How does a small antibody domain grip a surface where oily side chains lie among charged ones and exposed backbone? Covering hydrocarbon releases water, but any polar group buried along with it needs a new partner. That is the problem posed by this site on ribosomal RNA large subunit methyltransferase H from Veillonella, and the binder facing it is a nanobody.

Target sequence: MKFSIYCIGKLKEPYLREGVAEFVKRLQPYGGVTITELPESKLGDKPSPSDKQKALYDEGQRLLKYCNPQAFVVLLDVYGKQMSSEELAKRISELEVQGHSEMIFFIGGAFGVSEELRQRAQWKLSISPMTFTHQMVRLVLVEQLYRACKINRNEPYHW

Starting nanobody: QVQLQESGGGLVQAGGSLRLSCAASGITGSVLLLAWYRQTPGKQRERIAIILLTGVIFYVDSVKGRFTISRDDAKNTMYLQMNSLIPEDTAVYYCNLVAVGGLILEEFWGRGTQVTVSS

All structures and effects on binding here are computed, not measured, and reflect how a structure prediction model rates the interface. Residues are numbered sequentially along each chain, not by an antibody scheme. Each mutant is built from and compared with the running best, initially the starting nanobody.

## L103G

In the binder's CDR3 loop, L103 lies against target L125, I127 and Q144 and makes backbone hydrogen bonds with M83 and S128. What happens when L103G removes its side chain?

Predicted affinity is lower, and leucine stays. Glycine retains only the bond to target M83, and neighboring binder G102 loses its bonds to target S85 and Q144. The leucine probably both fills space and steadies the loop.

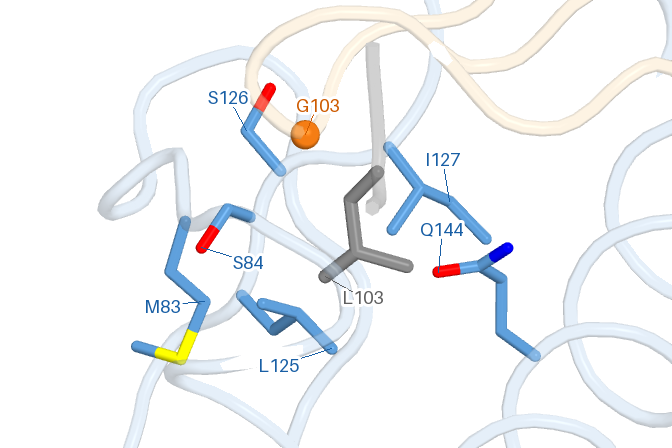
L103G near target M83, L125, I127 and Q144, with the old residue in gray, the new in orange and the target's in blue. These views use one predicted model apiece and draw its polar contacts as dashes; the discussion ignores those that don't recur across predictions.

## L34I and L52W

Binder L34 rests on target W159, while binder L52 only grazes target Y15, G19 and L139. How do L34I and L52W fare together?

The pair is strongly disfavored by the calculation and is dropped. The nanobody cannot be placed reliably, so no contacts explain the result. Tryptophan may be too bulky, but neither mutation is tested alone.

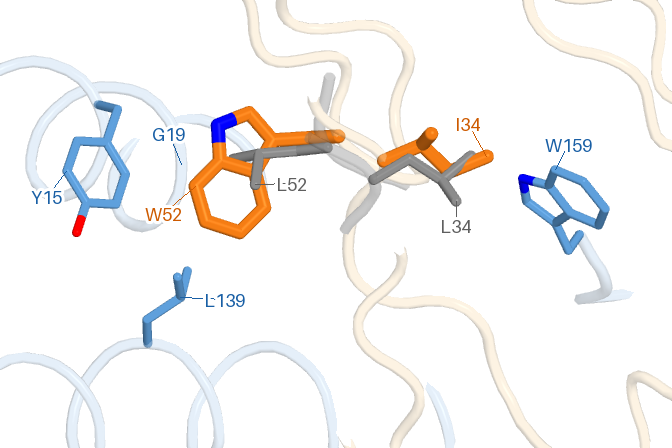
L52W and L34I with target Y15, G19, L139 and W159.

## G101A

Binder G101, in CDR3, skims target M83, S84 and S85. Does adding a methyl group through G101A matter?

The mutation is predicted to be tolerated, without gain, and is not kept. Alanine only brushes target M83 and S85, suggesting room for a side chain but little for a methyl to engage.

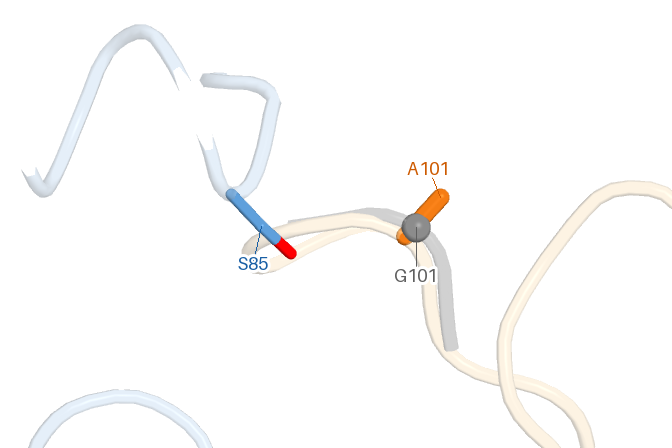
G101A beside target S85.

## S30W

In CDR1, binder S30 hydrogen-bonds to target R147 and the backbone of W159. What follows when S30W puts a large ring there?

Predicted affinity is about the same, so serine remains. Tryptophan gives up the hydrogen bonds and leans against target R147, perhaps trading polar contacts for packing of similar worth.

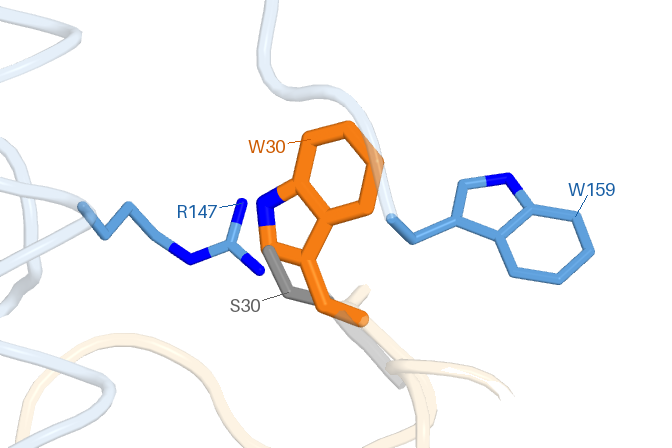
S30W with target R147 and W159.

## L53G

Binder L53, in CDR2, contacts target E143, Y157 and W159. How does the interface respond to L53G?

The calculation is indifferent, and the running best is unchanged. Glycine keeps just a faint touch on target W159, so the leucine's contacts apparently contribute little. Compare binder position 103, where the same substitution is disfavored: touching the target does not by itself make a residue important.

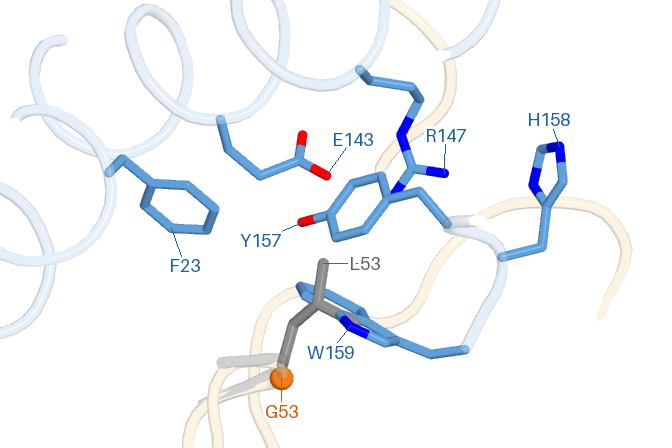
L53G among target F23, E143, R147, Y157, H158 and W159.

## G101E

Binder G101 still sits loosely beside target M83, S84 and S85. What does the long, acidic side chain of G101E do?

It is predicted to be advantageous, and this mutant becomes the running best. Glutamate lies against target S84 and hydrogen-bonds to the backbone of S85. Nearby, binder L103 gains contact with target L76 and V140, though it loses its bond to M83. A carboxylate can accept a hydrogen bond from a backbone amide, which plausibly explains why glutamate helps where alanine does not.

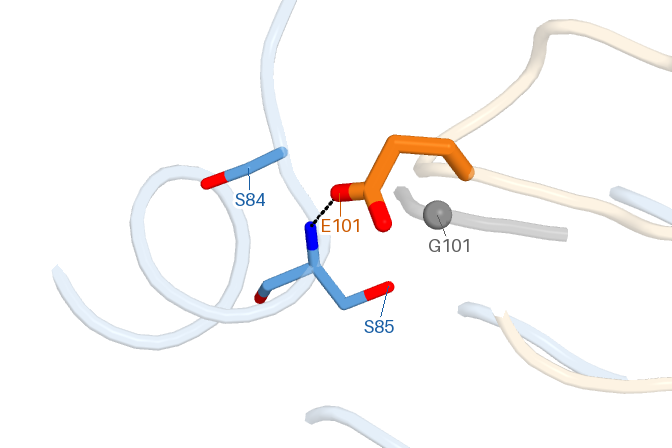
G101E beside target S84 and S85.

## L53F

With E101 in place, binder L53 still meets target E143, Y157 and W159. How does the aromatic ring of L53F compare?

This mutation is predicted to be damaging and is discarded. The ring reaches target F23, Y157, H158 and W159, but binder D73 loses its packing against W159, and binder E101 lets go of target S84 and S85. Since glycine is tolerated here, the likely trouble is extra bulk shifting the nanobody.

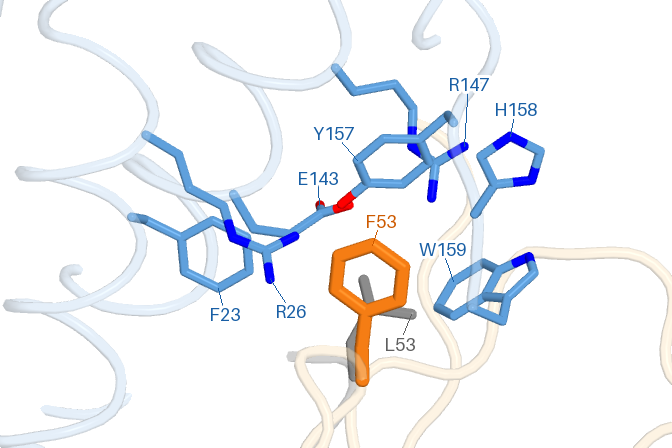
L53F among target F23, E143, Y157, H158 and W159.

## T54I

Next door, binder T54 lies against E22, F23 and R26 on a target helix. What comes of T54I, which keeps the branched shape but replaces the hydroxyl with hydrocarbon?

Predicted affinity is higher, and T54I joins G101E in the running best. Isoleucine keeps the same neighbors, and its backbone now hydrogen-bonds to target R26. Binder I27, L52 and L53 also gain contacts with target W159, L139 and H158, respectively. Isoleucine probably suits the target's phenyl ring and the carbon stems of its glutamate and arginine, which are charged only at their tips.

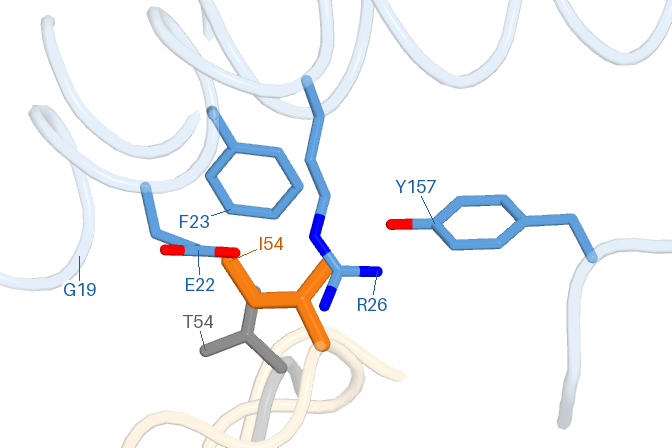
T54I with target G19, E22, F23, R26 and Y157.

## L53V and L105M

Binder L53 now touches target Y157, H158 and W159. In CDR3, binder L105 sits against target F132, M136 and V140, with its backbone bonded to S128. What is the effect of combining L53V and L105M?

The pair is favored by the calculation, and both are carried forward. Valine retains only target Y157, methionine keeps all of its predecessor's partners, and binder L103 loses its backbone bond to target S128. These contacts do not explain the gain. A smaller residue at 53 or a more flexible one at 105 might ease the fit, but neither can be credited alone.

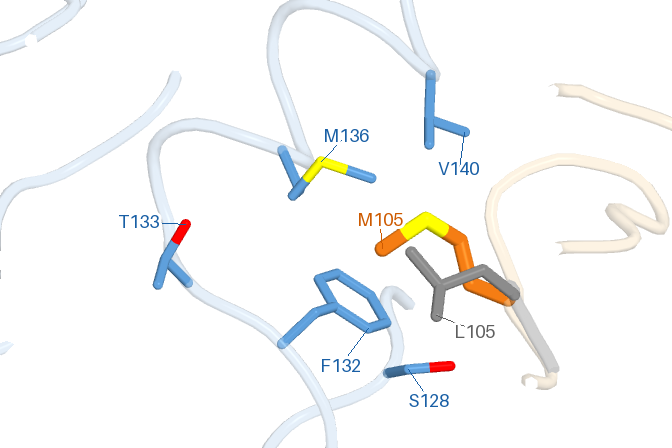
L105M with target S128, F132, T133, M136 and V140.

## L33F

Binder L33, in CDR1, makes only glancing contact with target Y15 and M136. Does enlarging it through L33F make a difference?

Predicted affinity hardly moves, and leucine is retained. Phenylalanine does settle against target M136, but that contact seems to bring little net benefit.

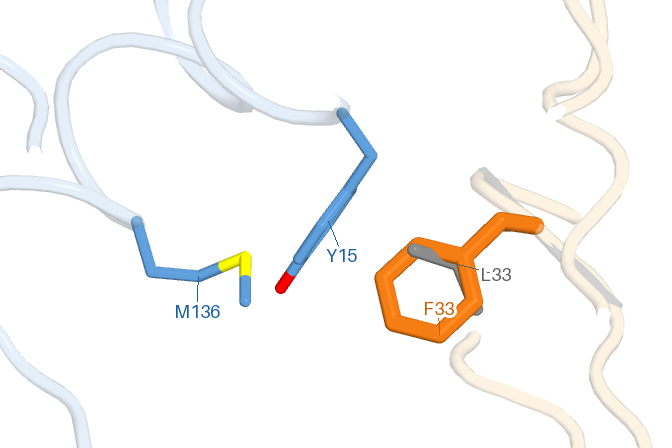
L33F near target Y15 and M136.

## F58H

In CDR2, binder F58 covers target P14 and Y15. How does the smaller, polar ring of F58H fare?

The exchange is predicted to be neutral and is not adopted. Histidine keeps those partners and also contacts and hydrogen-bonds to target E18. The new bond may merely repay the cost of taking polar groups out of water.

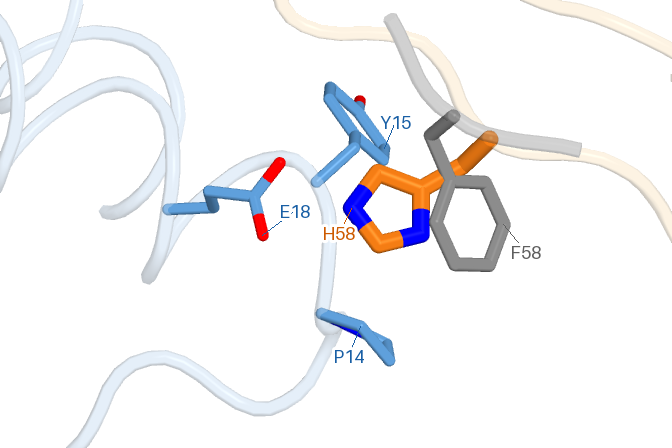
F58H with target P14, Y15 and E18.

## F58S

What if F58S removes the binder's ring from target P14 and Y15 altogether?

Serine is predicted to be tolerated too, leaving the running best as it is. It touches only target Y15, which binder L52 now contacts as well. The ring appears dispensable, possibly because neighbors compensate.

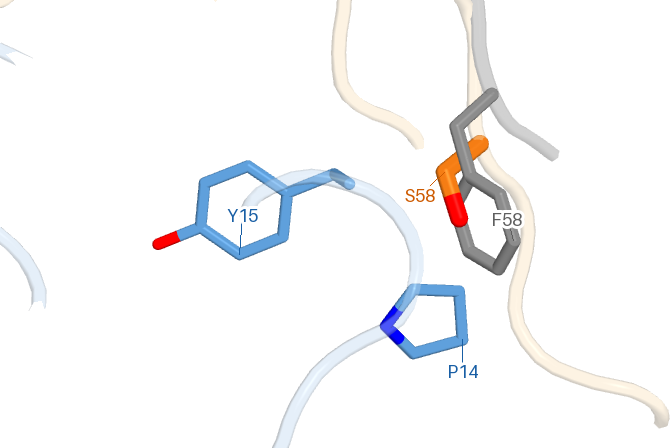
F58S beside target P14 and Y15.

## V100A

Binder V100, in CDR3, rests against target V140. What does trimming it through V100A do?

The calculation shows no clear preference, so valine stays. Alanine only just reaches target V140 and Q144, while binder L32 picks up contact with V140, which may offset the loss.

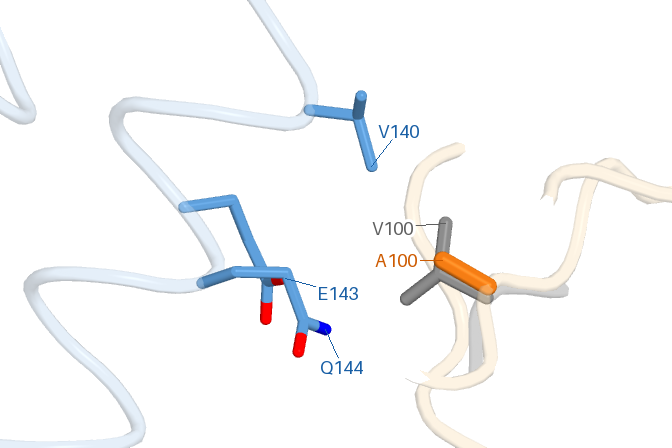
V100A near target V140, E143 and Q144.

## V100Y

And what if V100Y replaces that same binder valine, facing target V140, with a large ring bearing a hydroxyl?

Predicted affinity is far lower, and the mutant is set aside. Tyrosine contacts target V140, E143 and Q144 and even hydrogen-bonds to E143. Yet binder E101 loses its hold on target S84 and S85, and binder G102 its bond to S85. With alanine and valine both accommodated, the likely cause is bulk that displaces the loop.

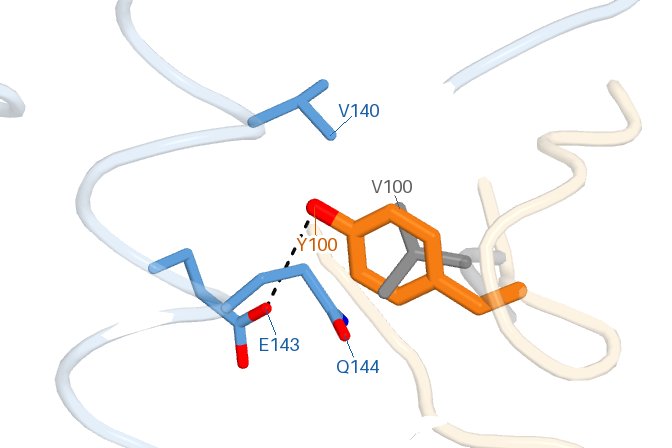
V100Y with target V140, E143 and Q144.

## E101L and G102H

Binder E101 engages target S84 and S85, while the backbone of binder G102 bonds to target S85 and Q144. How does the loop take E101L with G102H?

The combination is disfavored by the calculation and goes no further. Leucine finds no stable partner, and histidine lies against target M83 and S84 without the former hydrogen bonds. Losing these polar links probably costs more than the new packing returns, though each mutation's share is unknown.

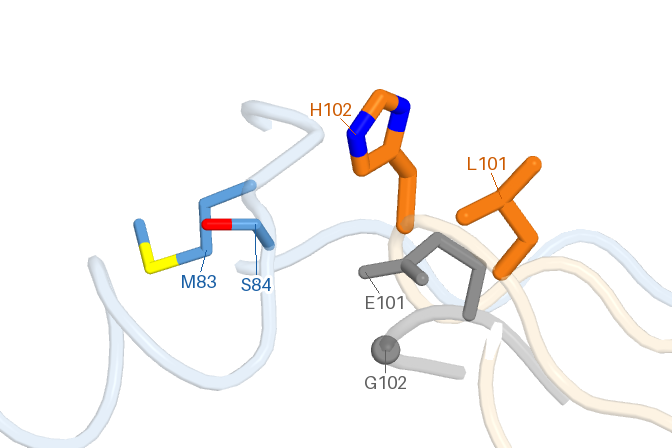
G102H and E101L near target M83 and S84, with the old binder superimposed on the new pose.

## L33N and F58Y

Binder L33 lightly brushes target Y15 and M136, and binder F58 lies over target P14 and Y15. What happens when L33N and F58Y make both more polar?

Together they are predicted to be severely damaging, and neither is kept. The modelled placement is too uncertain to interpret. Because position 58 accepts histidine and serine, suspicion falls on asparagine, which may disturb a hydrophobic setting at 33, but an effect of tyrosine cannot be excluded.

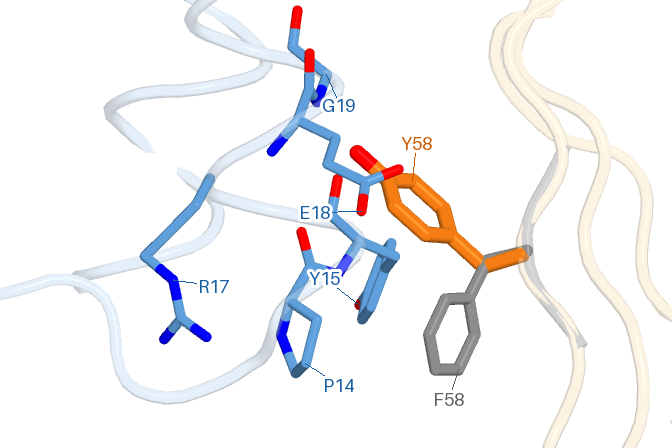
F58Y near target P14, Y15, R17, E18 and G19, with the mutant superimposed on the earlier design's pose.

## What this target asks of a binder

The best design overall carries L53V, T54I, G101E and L105M, and its predicted affinity is far higher than that of the starting nanobody. Its interface is modelled with confidence, although real binding is untested.

Final nanobody: QVQLQESGGGLVQAGGSLRLSCAASGITGSVLLLAWYRQTPGKQRERIAIILVIGVIFYVDSVKGRFTISRDDAKNTMYLQMNSLIPEDTAVYYCNLVAVEGLIMEEFWGRGTQVTVSS

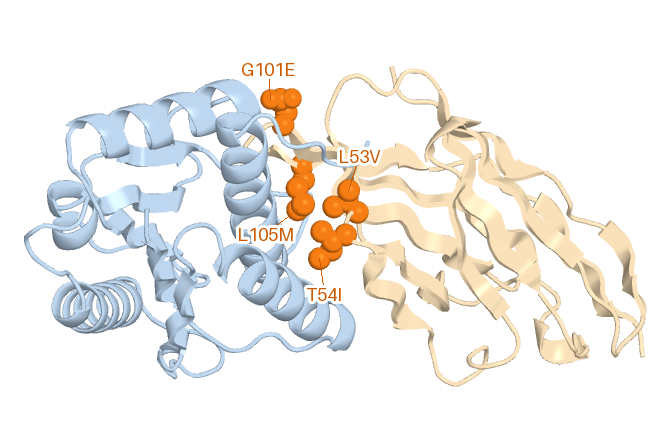
The whole final complex, with the target in pale blue, the binder in pale orange and the side chains that differ from the start as orange spheres.

The predictions favor a CDR3 that combines hydrogen bonds with hydrophobic anchoring. Glutamate at binder 101 and glycine at 102 hold the target around S85, and leucine at 103 nestles among target L76, L125, I127, V140 and L141. Methionine at binder 105, favored jointly with valine at 53, covers target F132 and M136.

In CDR2, they favor isoleucine over threonine at 54, against target E22, F23 and R26. Binder V31, L34, R71 and D73 surround target W159, and binder R47 forms a salt bridge with target E13, though no mutant isolates their worth. Binder positions 30 and 58 appear more permissive, and 33 accepts either leucine or phenylalanine.

The calculations argue against aromatic bulk at binder 53 or 100, against stripping the side chain from 103, and against the pairs L34I with L52W, E101L with G102H, and L33N with F58Y. Above all, they disfavor new contacts that come at the expense of CDR3's hydrogen bonds to target S85.